# Editing a minibinder against a Flavobacteriales deacetylase

The target was N-acetyl-alpha-D-glucosaminyl L-malate deacetylase 1 from Flavobacteriales.

Target sequence: MKVDILAFGAHPDDVEMGCGGTVAKSIAAGKTVGIIDLTKGELGTNGNVELRDQEAKTAASILGAKFRVNLSFDDGFIFNNKENQIEIVKVIRHYMPDIILSPTQLDRHSDHGKASDLVYDASFTSGLSKLKTKFDNIDQKPWRPRINLNYQQWNDFEPDILIDISDFIEIKKEAILAFKSQVKKESNTKSTKINSENFLDSINYRAKNYGRLIDREYAEAFQSRKNIAVNNLFDLL

Starting binder: SRRERQDAGIKRLVHVARDAFNIAESGDNSPANRAEARRLLAEFERIVREAGLDPDAAVVRFLRANVQKFAAAVLDGQ

Co-folded model of the target and the binder:
């Protein structure tokens, strides 16, 4: 089954926080997007796996994602090894995405950089014709996504691409808020970096700051590990 | 202002879509939830008019399709 974009996160909520506006905007433009969570986020301070899985389904529905799949790698231990690369290769070959979105390379949480490197390496390896893989006992053809972009998470970075999400900022916020166990502070929850008012406000402030740079109200920021090729300058209009 | 009214309108439409999703996800297709699904469909169109939103804008069409999909799951018992 082919999709236009696969968006990877280390933990359920990463995609929403980093590129939720771009995901919703792409879908509203008629593109298909699938979300792949590498872990269940089971080491998180608040909530539980079952609750977080339900919150992830709600968030995916708000964004309009075609599907959401969890690969159940061990939270905190996302190793860039052959076994883990092959699991991601099987997903990439199954969904045949043109574009991969993944976490930033260097961030406060080390899982983001680990996920970024793992997904990037697997996306290259997915194109190697001598690497044989099966999905549901069916032989898969090699597939190499054309574009790999990293979305911002906690750390600021210098963006290579800014996407106007002004009409989709409210959809992004609602998708983030679907992770109630992670982003809402209630009497039975412990304080975290992402359930503070400062963090929730920062979703708005960061998007506004990037939007300002391109004369838009709100934007999301991406980096590319490789040069971005265009056929001509008018493609940038 | 017009911009502020339109931005508030989009937020209200997102909440309508969320509410429709929650009813559909519950699997409870009772007469009360069927009535609520119908109300949300009507509420959506009322908000579009009141907020002065372009009904053909990509974001409005996207949200409408979501509300319609979720409401159909309740009304059709799927």
């Amino acid at each position: 089954m082919k999709v236009d974009i696969l968006a990877f996160g280390a933990h359920p909520d990463d995609v929403e926080m980093g590129c939720g506006g771009t995901v919703a905007k792409s879908i509203a433009a008629g593109k298909t997007v699938g979300i792949i969570d590498l872990t269940k986020g089971e080491l998180g301070t608040n909530g539980n796996v079952e609750l977080r899985d339900q919150e992830a389904k709600t968030a995916a529905s708000i964004l309009g994602a075609k599907f959401r799949v969890n690969l159940s790698f061990d939270d905190g231990f996302i190793f860039n090894n052959k076994e883990n690369q092959i699991e991601i290769v099987k997903v990439i070959r199954h969904y045949m995405p043109d574009i991969i979105l993944s976490p930033t390379q260097l961030d406060r949480h080390s899982d983001h950089g680990k996920a970024s490197d793992l997904v990037y390496d697997a996306s290259f390896t997915s194109g190697l014709s001598k690497l044989k893989t099966k999905f549901d006992n069916i032989d898969q053809k090699p597939w190499r996504p054309r574009i790999n972009l990293n979305y911002q998470q906690w750390n600021d970075f210098e963006p290579d691409i800014l996407i106007d999400i002004s009409d989709f900022i409210e959809i992004k916020k609602e998708a983030i808020l679907a992770f109630k166990s992670q982003v809402k502070k209630e009497s039975n929850t412990k304080s975290t970096k992402i359930n503070s008012e400062n963090f929730l406000d920062s979703i708005n402030y960061r998007a506004k700051n990037y939007g300002r740079l391109i004369d838009r109200e709100y934007a999301e920021a991406f980096q590319s590990r490789k040069n971005i090729a265009v056929n001509n300058l008018f493609d940038l209009l | 202002s017009r911009r502020e009214r339109q931005d508030a309108g989009i937020k209200r439409l997102v909440h309508v879509a969320r509410d429709a999703f929650n009813i559909a996800e519950s699997g409870d297709n009772s007469p009360a939830n069927r009535a609520e699904a119908r109300r949300l469909l009507a509420e959506f169109e009322r908000i579009v008019r009141e907020a002065g939103l372009d009904p053909d804008a990509a974001v409005v069409r996207f949200l409408r399709a979501n509300v319609q999909k979720f409401a159909a799951a309740v009304l059709d018992g799927q």

All structures and effects on binding described here were computed predictions, not measurements.

## Step 1: Lys11→Leu/Val59→Met

With Lys11→Leu/Val59→Met in the binder, the modelled interface deteriorated sharply. Lys11, on helix 1, had rested against the target's Glu170, and Val59, on helix 3, against its Asp167 and Phe168. The variant could not be placed reliably on the target, and neither edit could be blamed alone. The starting design remained the reference, meaning the best design so far.

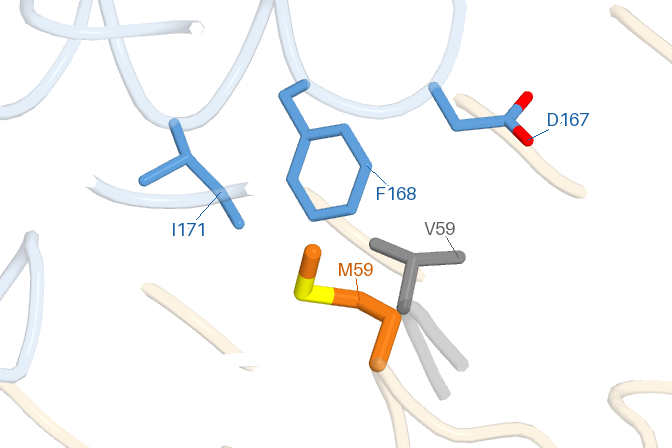
Val59→Met, with the old side chain in gray, the new one in orange, and target Asp167, Phe168 and Ile171 in blue. Dashes in these pictures mark polar contacts in a single prediction; a bond that most other predictions lack is treated as absent in the text.

## Step 2: Lys11→Ala/Phe70→Met

Lys11→Ala/Phe70→Met left the modelled interface about the same and was not kept. Ala11 only grazed target Glu170 and Glu174, while Met70 lost the phenylalanine's faint contact with target Ser61. Binder Arg3 settled against target Glu217, possibly offsetting these losses.

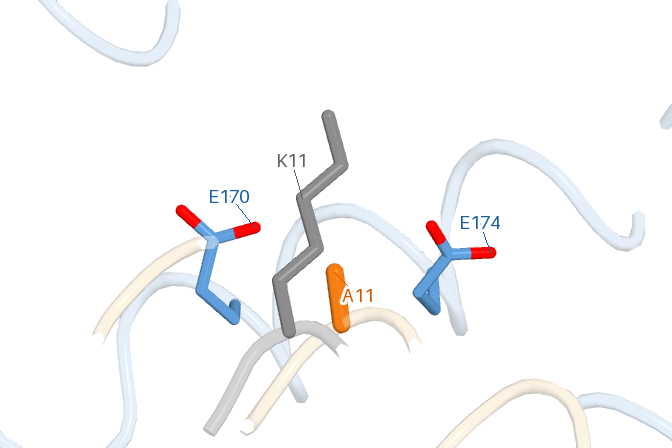
Lys11→Ala beside target Glu170 and Glu174.

## Step 3: Phe62→Leu

Phe62→Leu improved the modelled interface and gave a new reference. On helix 3, the phenylalanine had lain against target Ile27, Ala28, Leu63, Gly64 and Ile171; leucine sat on Ala24, Ile27 and Ala28. A smaller aliphatic side chain may fit this nonpolar patch more comfortably than a ring.

Contacts on helix 1 shifted too. Binder Lys11 moved from target Glu170 to Glu174, binder Asp7 approached the like-charged Glu170, and binder Arg18 lost its salt bridge to Glu174.

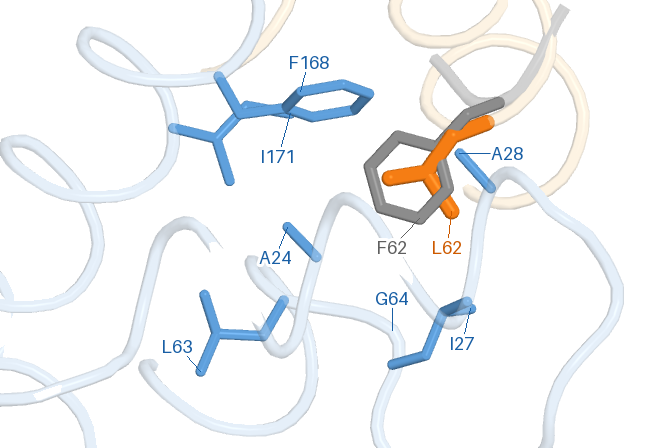
Phe62→Leu among target residues including Ala24, Ile27 and Ala28.

## Step 4: Ala71→Ile

After Ala71→Ile, the modelled interface was essentially unchanged. Neither side chain at this helix 3 position made lasting contact with the target, so the added bulk apparently had nothing to engage. The reference kept alanine.

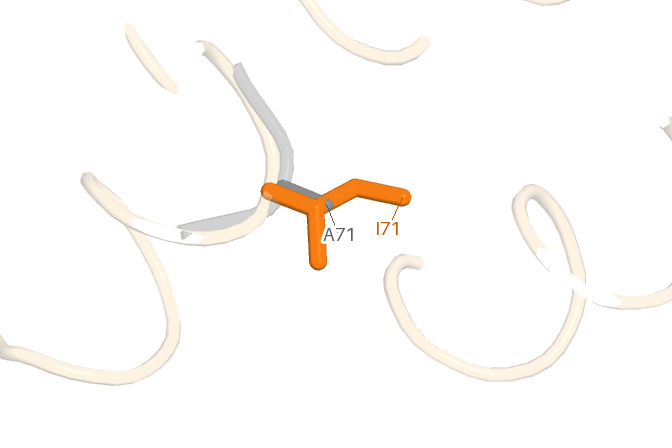
Ala71→Ile, with no target residue near enough to draw.

## Step 5: Asp7→Asn/Ile23→Leu

The modelled interface held level with Asp7→Asn/Ile23→Leu, and neither edit was retained. Asn7 still lay against target Glu170, now without a repelling charge, and binder Arg3 formed a salt bridge with target Asp167. Position 23 stayed out of the interface. The contacts did not explain why better charge matching brought no gain.

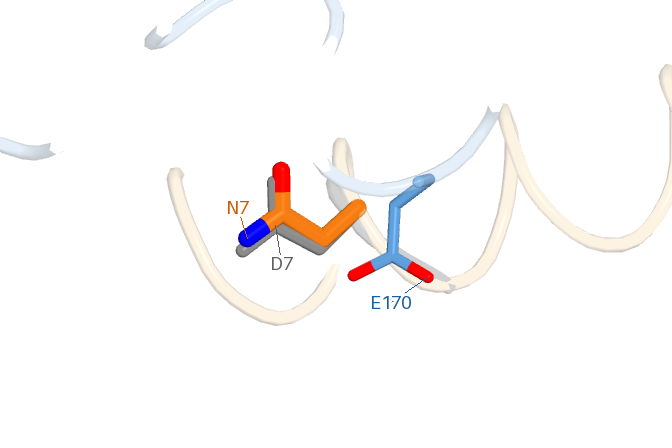
Asp7→Asn next to target Glu170.

## Step 6: Ile23→Leu

On its own, Ile23→Leu made no appreciable difference to the modelled interface. It exchanged similar nonpolar side chains at a helix 1 position with no persistent target contact. The reference stood.

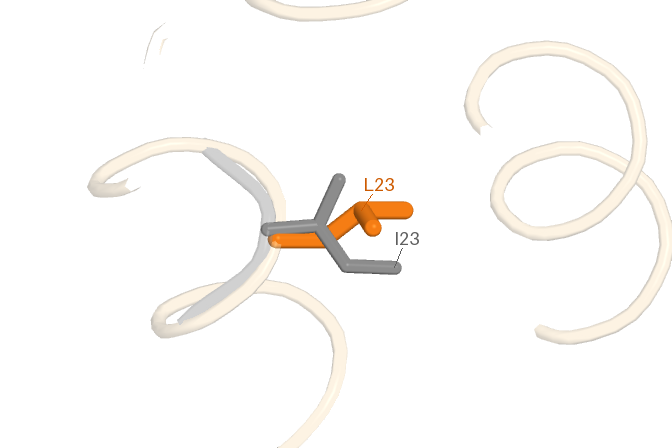
Ile23→Leu, with no target residue within drawing range.

## Step 7: Val59→Asn/Leu62→Arg

Val59→Asn/Leu62→Arg made the modelled interface deteriorate severely and was discarded. Val59 had covered target Asp167, Phe168 and Ile171, and Leu62 target Ala24, Ile27 and Ala28. No dependable binding arrangement was predicted for the variant. An amide and a charged group are costly to remove from water, and these mostly nonpolar surfaces probably offered little in return, though the two effects were not separated.

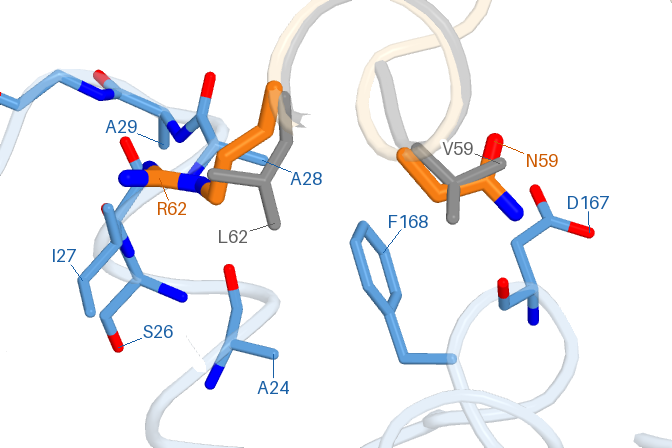
Val59→Asn/Leu62→Arg laid onto the earlier design's pose, near target Ala24, Ile27, Ala28, Asp167 and Phe168.

## Step 8: Asn22→Arg/Ala58→Ile

The modelled interface deteriorated with Asn22→Arg/Ala58→Ile, so the reference stayed. Asn22 had made no stable target contact, whereas Arg22 brought its positive charge near target Lys180. Ile58 pressed on target Ala28 and Phe168, which alanine had only brushed. Repulsion, crowding or both may have outweighed the added contacts, which included a hydrogen bond from binder Glu25 to target Gln54.

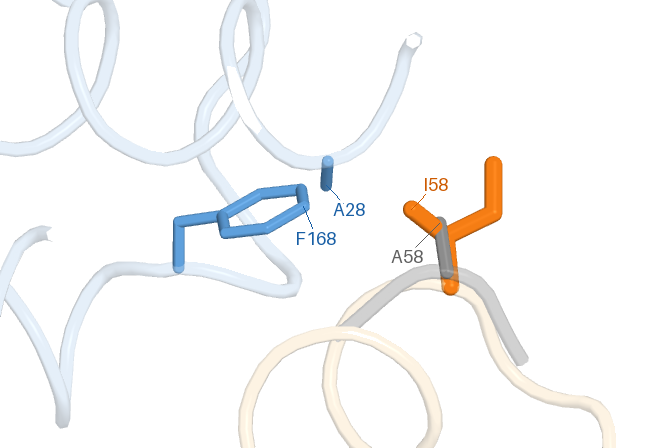
Ala58→Ile beside target Ala28 and Phe168.

## Step 9: Lys11→Arg/Val59→Pro

With Lys11→Arg/Val59→Pro the modelled interface improved, and both edits were carried forward. Arg11 kept lysine's contact with target Glu174 and added a salt bridge to Glu170, plausibly through its longer reach. Pro59 stayed on target Asp167 and Phe168 but gave up Ile171. Elsewhere, binder Ala58 settled onto Phe168, and binder Asn66 hydrogen-bonded to the backbone of target Ser61. This step alone could not divide the credit.

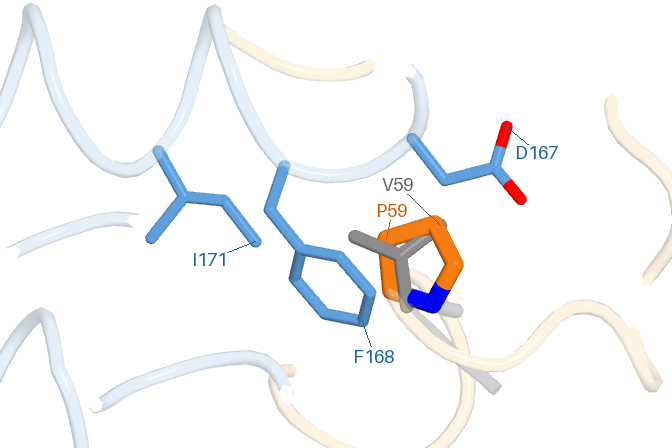
Val59→Pro with target Asp167, Phe168 and Ile171.

## Step 10: Val14→Asn

Val14→Asn caused a large deterioration of the modelled interface and was dropped. Valine, on helix 1, had nestled against target Ile62 and Glu174. Asparagine lost Ile62 and hydrogen-bonded to the backbone of target Glu170. Binder Arg11 and His15 both let go of Glu174, although binder Arg18 regained its salt bridge there. The new polar interactions apparently could not replace nonpolar packing.

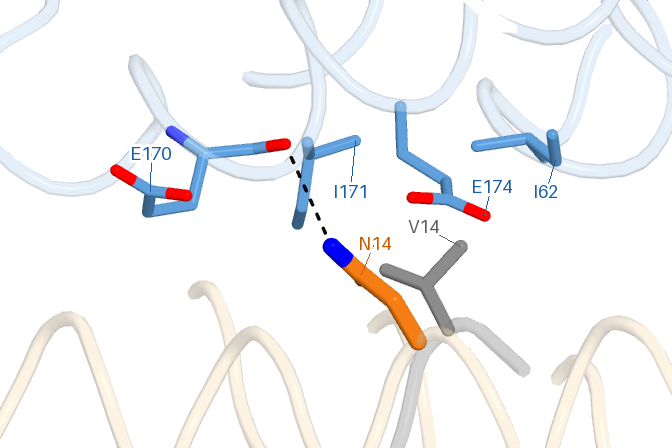
Val14→Asn amid target Ile62, Glu170, Ile171 and Glu174.

## Step 11: Arg18→Val

The modelled interface improved with Arg18→Val, and this variant became the reference. Arginine had leaned on target Thr58; valine reached both Thr58 and Ile62. Binder Leu62 also picked up target Phe168. One helical turn from Val14, the new valine probably extended the binder's nonpolar cover over target Ile62.

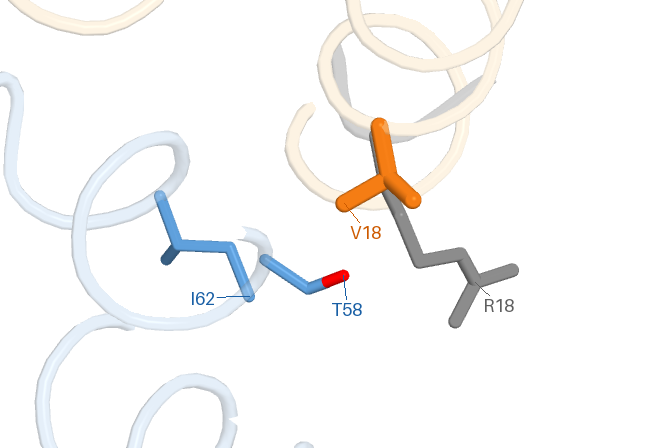
Arg18→Val facing target Thr58 and Ile62.

## Step 12: Ala58→Asp

Under Ala58→Asp, the modelled interface deteriorated greatly, and alanine was kept. Both residues lay against target Phe168, and binder Pro59 even gained target Ile171, so lost contacts were no explanation. The likely cost was placing a carboxylate against an aromatic ring, with less access to water and no countercharge.

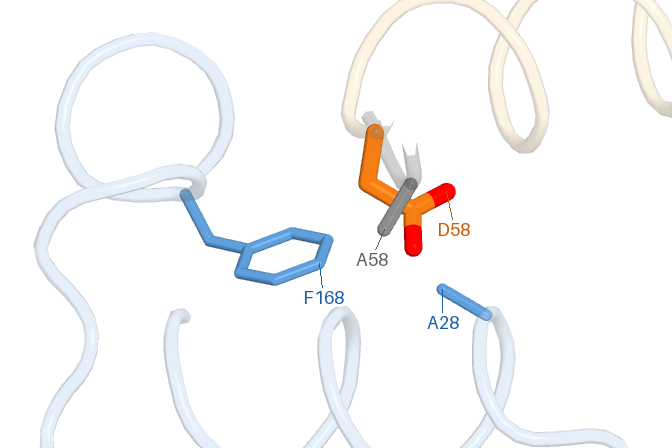
Ala58→Asp near target Ala28 and Phe168.

## Step 13: Val14→Trp

Val14→Trp left the modelled interface about level, and valine remained. Tryptophan kept target Ile62 and Glu174 and spread onto Leu63, Ile171 and Ala175. Binder Ala17, Phe21 and Phe70 also met target Ile62. However, binder Leu62 lost target Phe168, and binder Asn66 lost its hydrogen bond to target Ser61. Gains around the large ring may have been cancelled by these losses on helix 3.

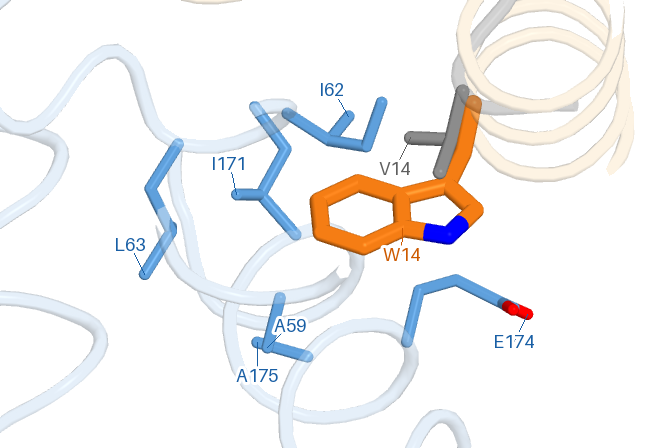
Val14→Trp among target residues including Ile62, Leu63, Ile171 and Glu174.

## Step 14: Pro59→Val

The reversal Pro59→Val made the modelled interface deteriorate, so proline stayed. Valine held target Phe168 but lost Asp167, and binder Ala58 and Leu62 both slipped off Phe168. This isolated a contribution from proline, whose rigid ring may help position its neighbors on helix 3.

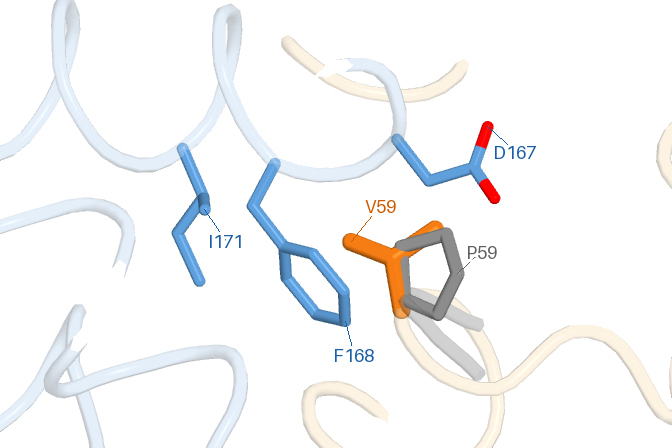
Pro59→Val beside target Asp167, Phe168 and Ile171.

## Step 15: Asn66→Gln

With Asn66→Gln, the modelled interface neither improved nor deteriorated appreciably. Asparagine had hydrogen-bonded to the backbone of target Ser61 and Ile62. The longer amide kept the Ser61 bond and traded the other for contact with target Gly64, seemingly an even exchange. The edit was not adopted.

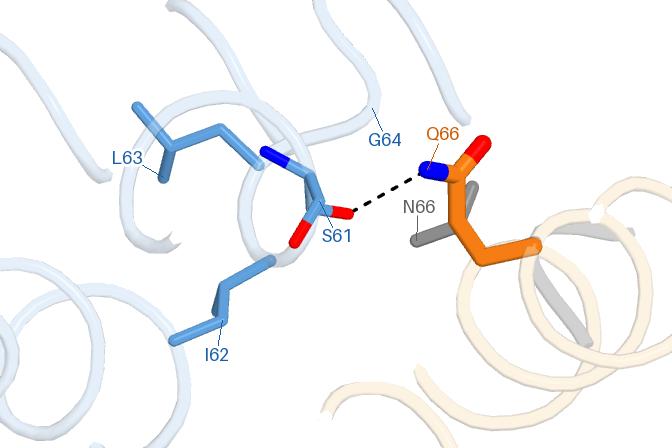
Asn66→Gln alongside target Ser61, Ile62, Leu63 and Gly64.

## Step 16: Arg11→Lys/Glu25→His

The modelled interface deteriorated after Arg11→Lys/Glu25→His, leaving the reference in place. Lys11 still touched target Glu174 but lacked arginine's salt bridge to Glu170. His25 merely rested on target Lys57, with which glutamate had formed a salt bridge. Either lost charge pair, or both, could have been responsible.

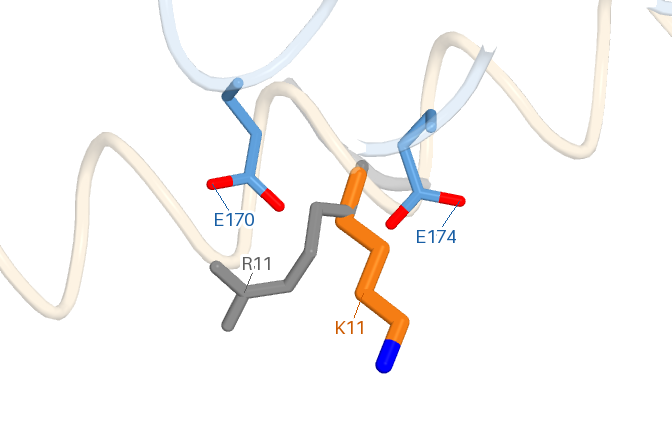
Arg11→Lys with target Glu170 and Glu174.

## Step 17: Arg11→Asn

Arg11→Asn led to a deterioration of the modelled interface and was set aside. Asparagine hydrogen-bonded to target Glu174, but the salt bridge to target Glu170 disappeared, as did binder His15's hydrogen bond to Glu174. A short, neutral amide seemed a poorer match for this acidic patch than arginine.

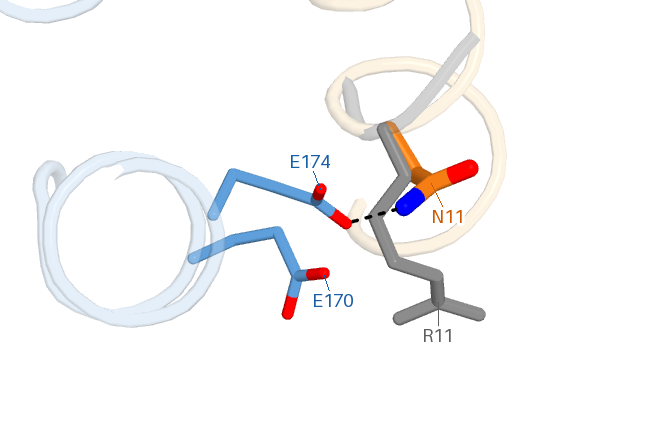
Arg11→Asn opposite target Glu170 and Glu174.

## The final design

The best design came from step 11 and carried Lys11→Arg/Arg18→Val/Val59→Pro/Phe62→Leu. Its modelled interface was greatly improved over the start and was predicted with confidence.

Final binder: SRRERQDAGIRRLVHVAVDAFNIAESGDNSPANRAEARRLLAEFERIVREAGLDPDAAPVRLLRANVQKFAAAVLDGQ

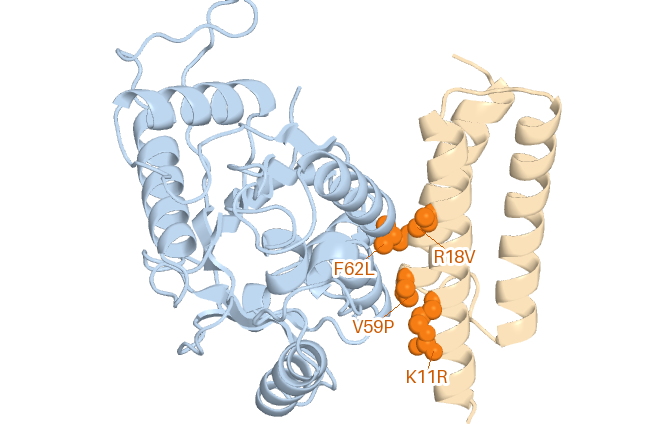
The whole final complex, with the target in pale blue, the binder in pale orange, and side chains that differ from the start as orange spheres.

## What this target wants from a binder

On binder helix 1, the predictions favored nonpolar side chains at positions 14 and 18, over target Ile62. Valine served at both, and tryptophan at 14 was tolerated without benefit. Arginine at 11 suited target Glu170 and Glu174. In the final model, binder His15 also hydrogen-bonded to Glu174, Phe21 covered target Lys57, Thr58 and Ser61, and Glu25 paired with Lys57, though these three binder residues were never edited singly.

On helix 3, the predictions favored compact nonpolar residues: alanine at 58 and proline at 59 against target Phe168, and leucine at 62 against target Ala24, Ile27 and Ala28. Either asparagine or glutamine at 66 could hydrogen-bond to the target backbone.

The clearest things to avoid were polar or charged groups at the nonpolar contacts, namely asparagine at 14, aspartate at 58, and asparagine at 59 combined with arginine at 62. Leucine at 11 combined with methionine at 59 was also strongly disfavored, while edits outside the interface, at 23 and 71, brought no predicted gain.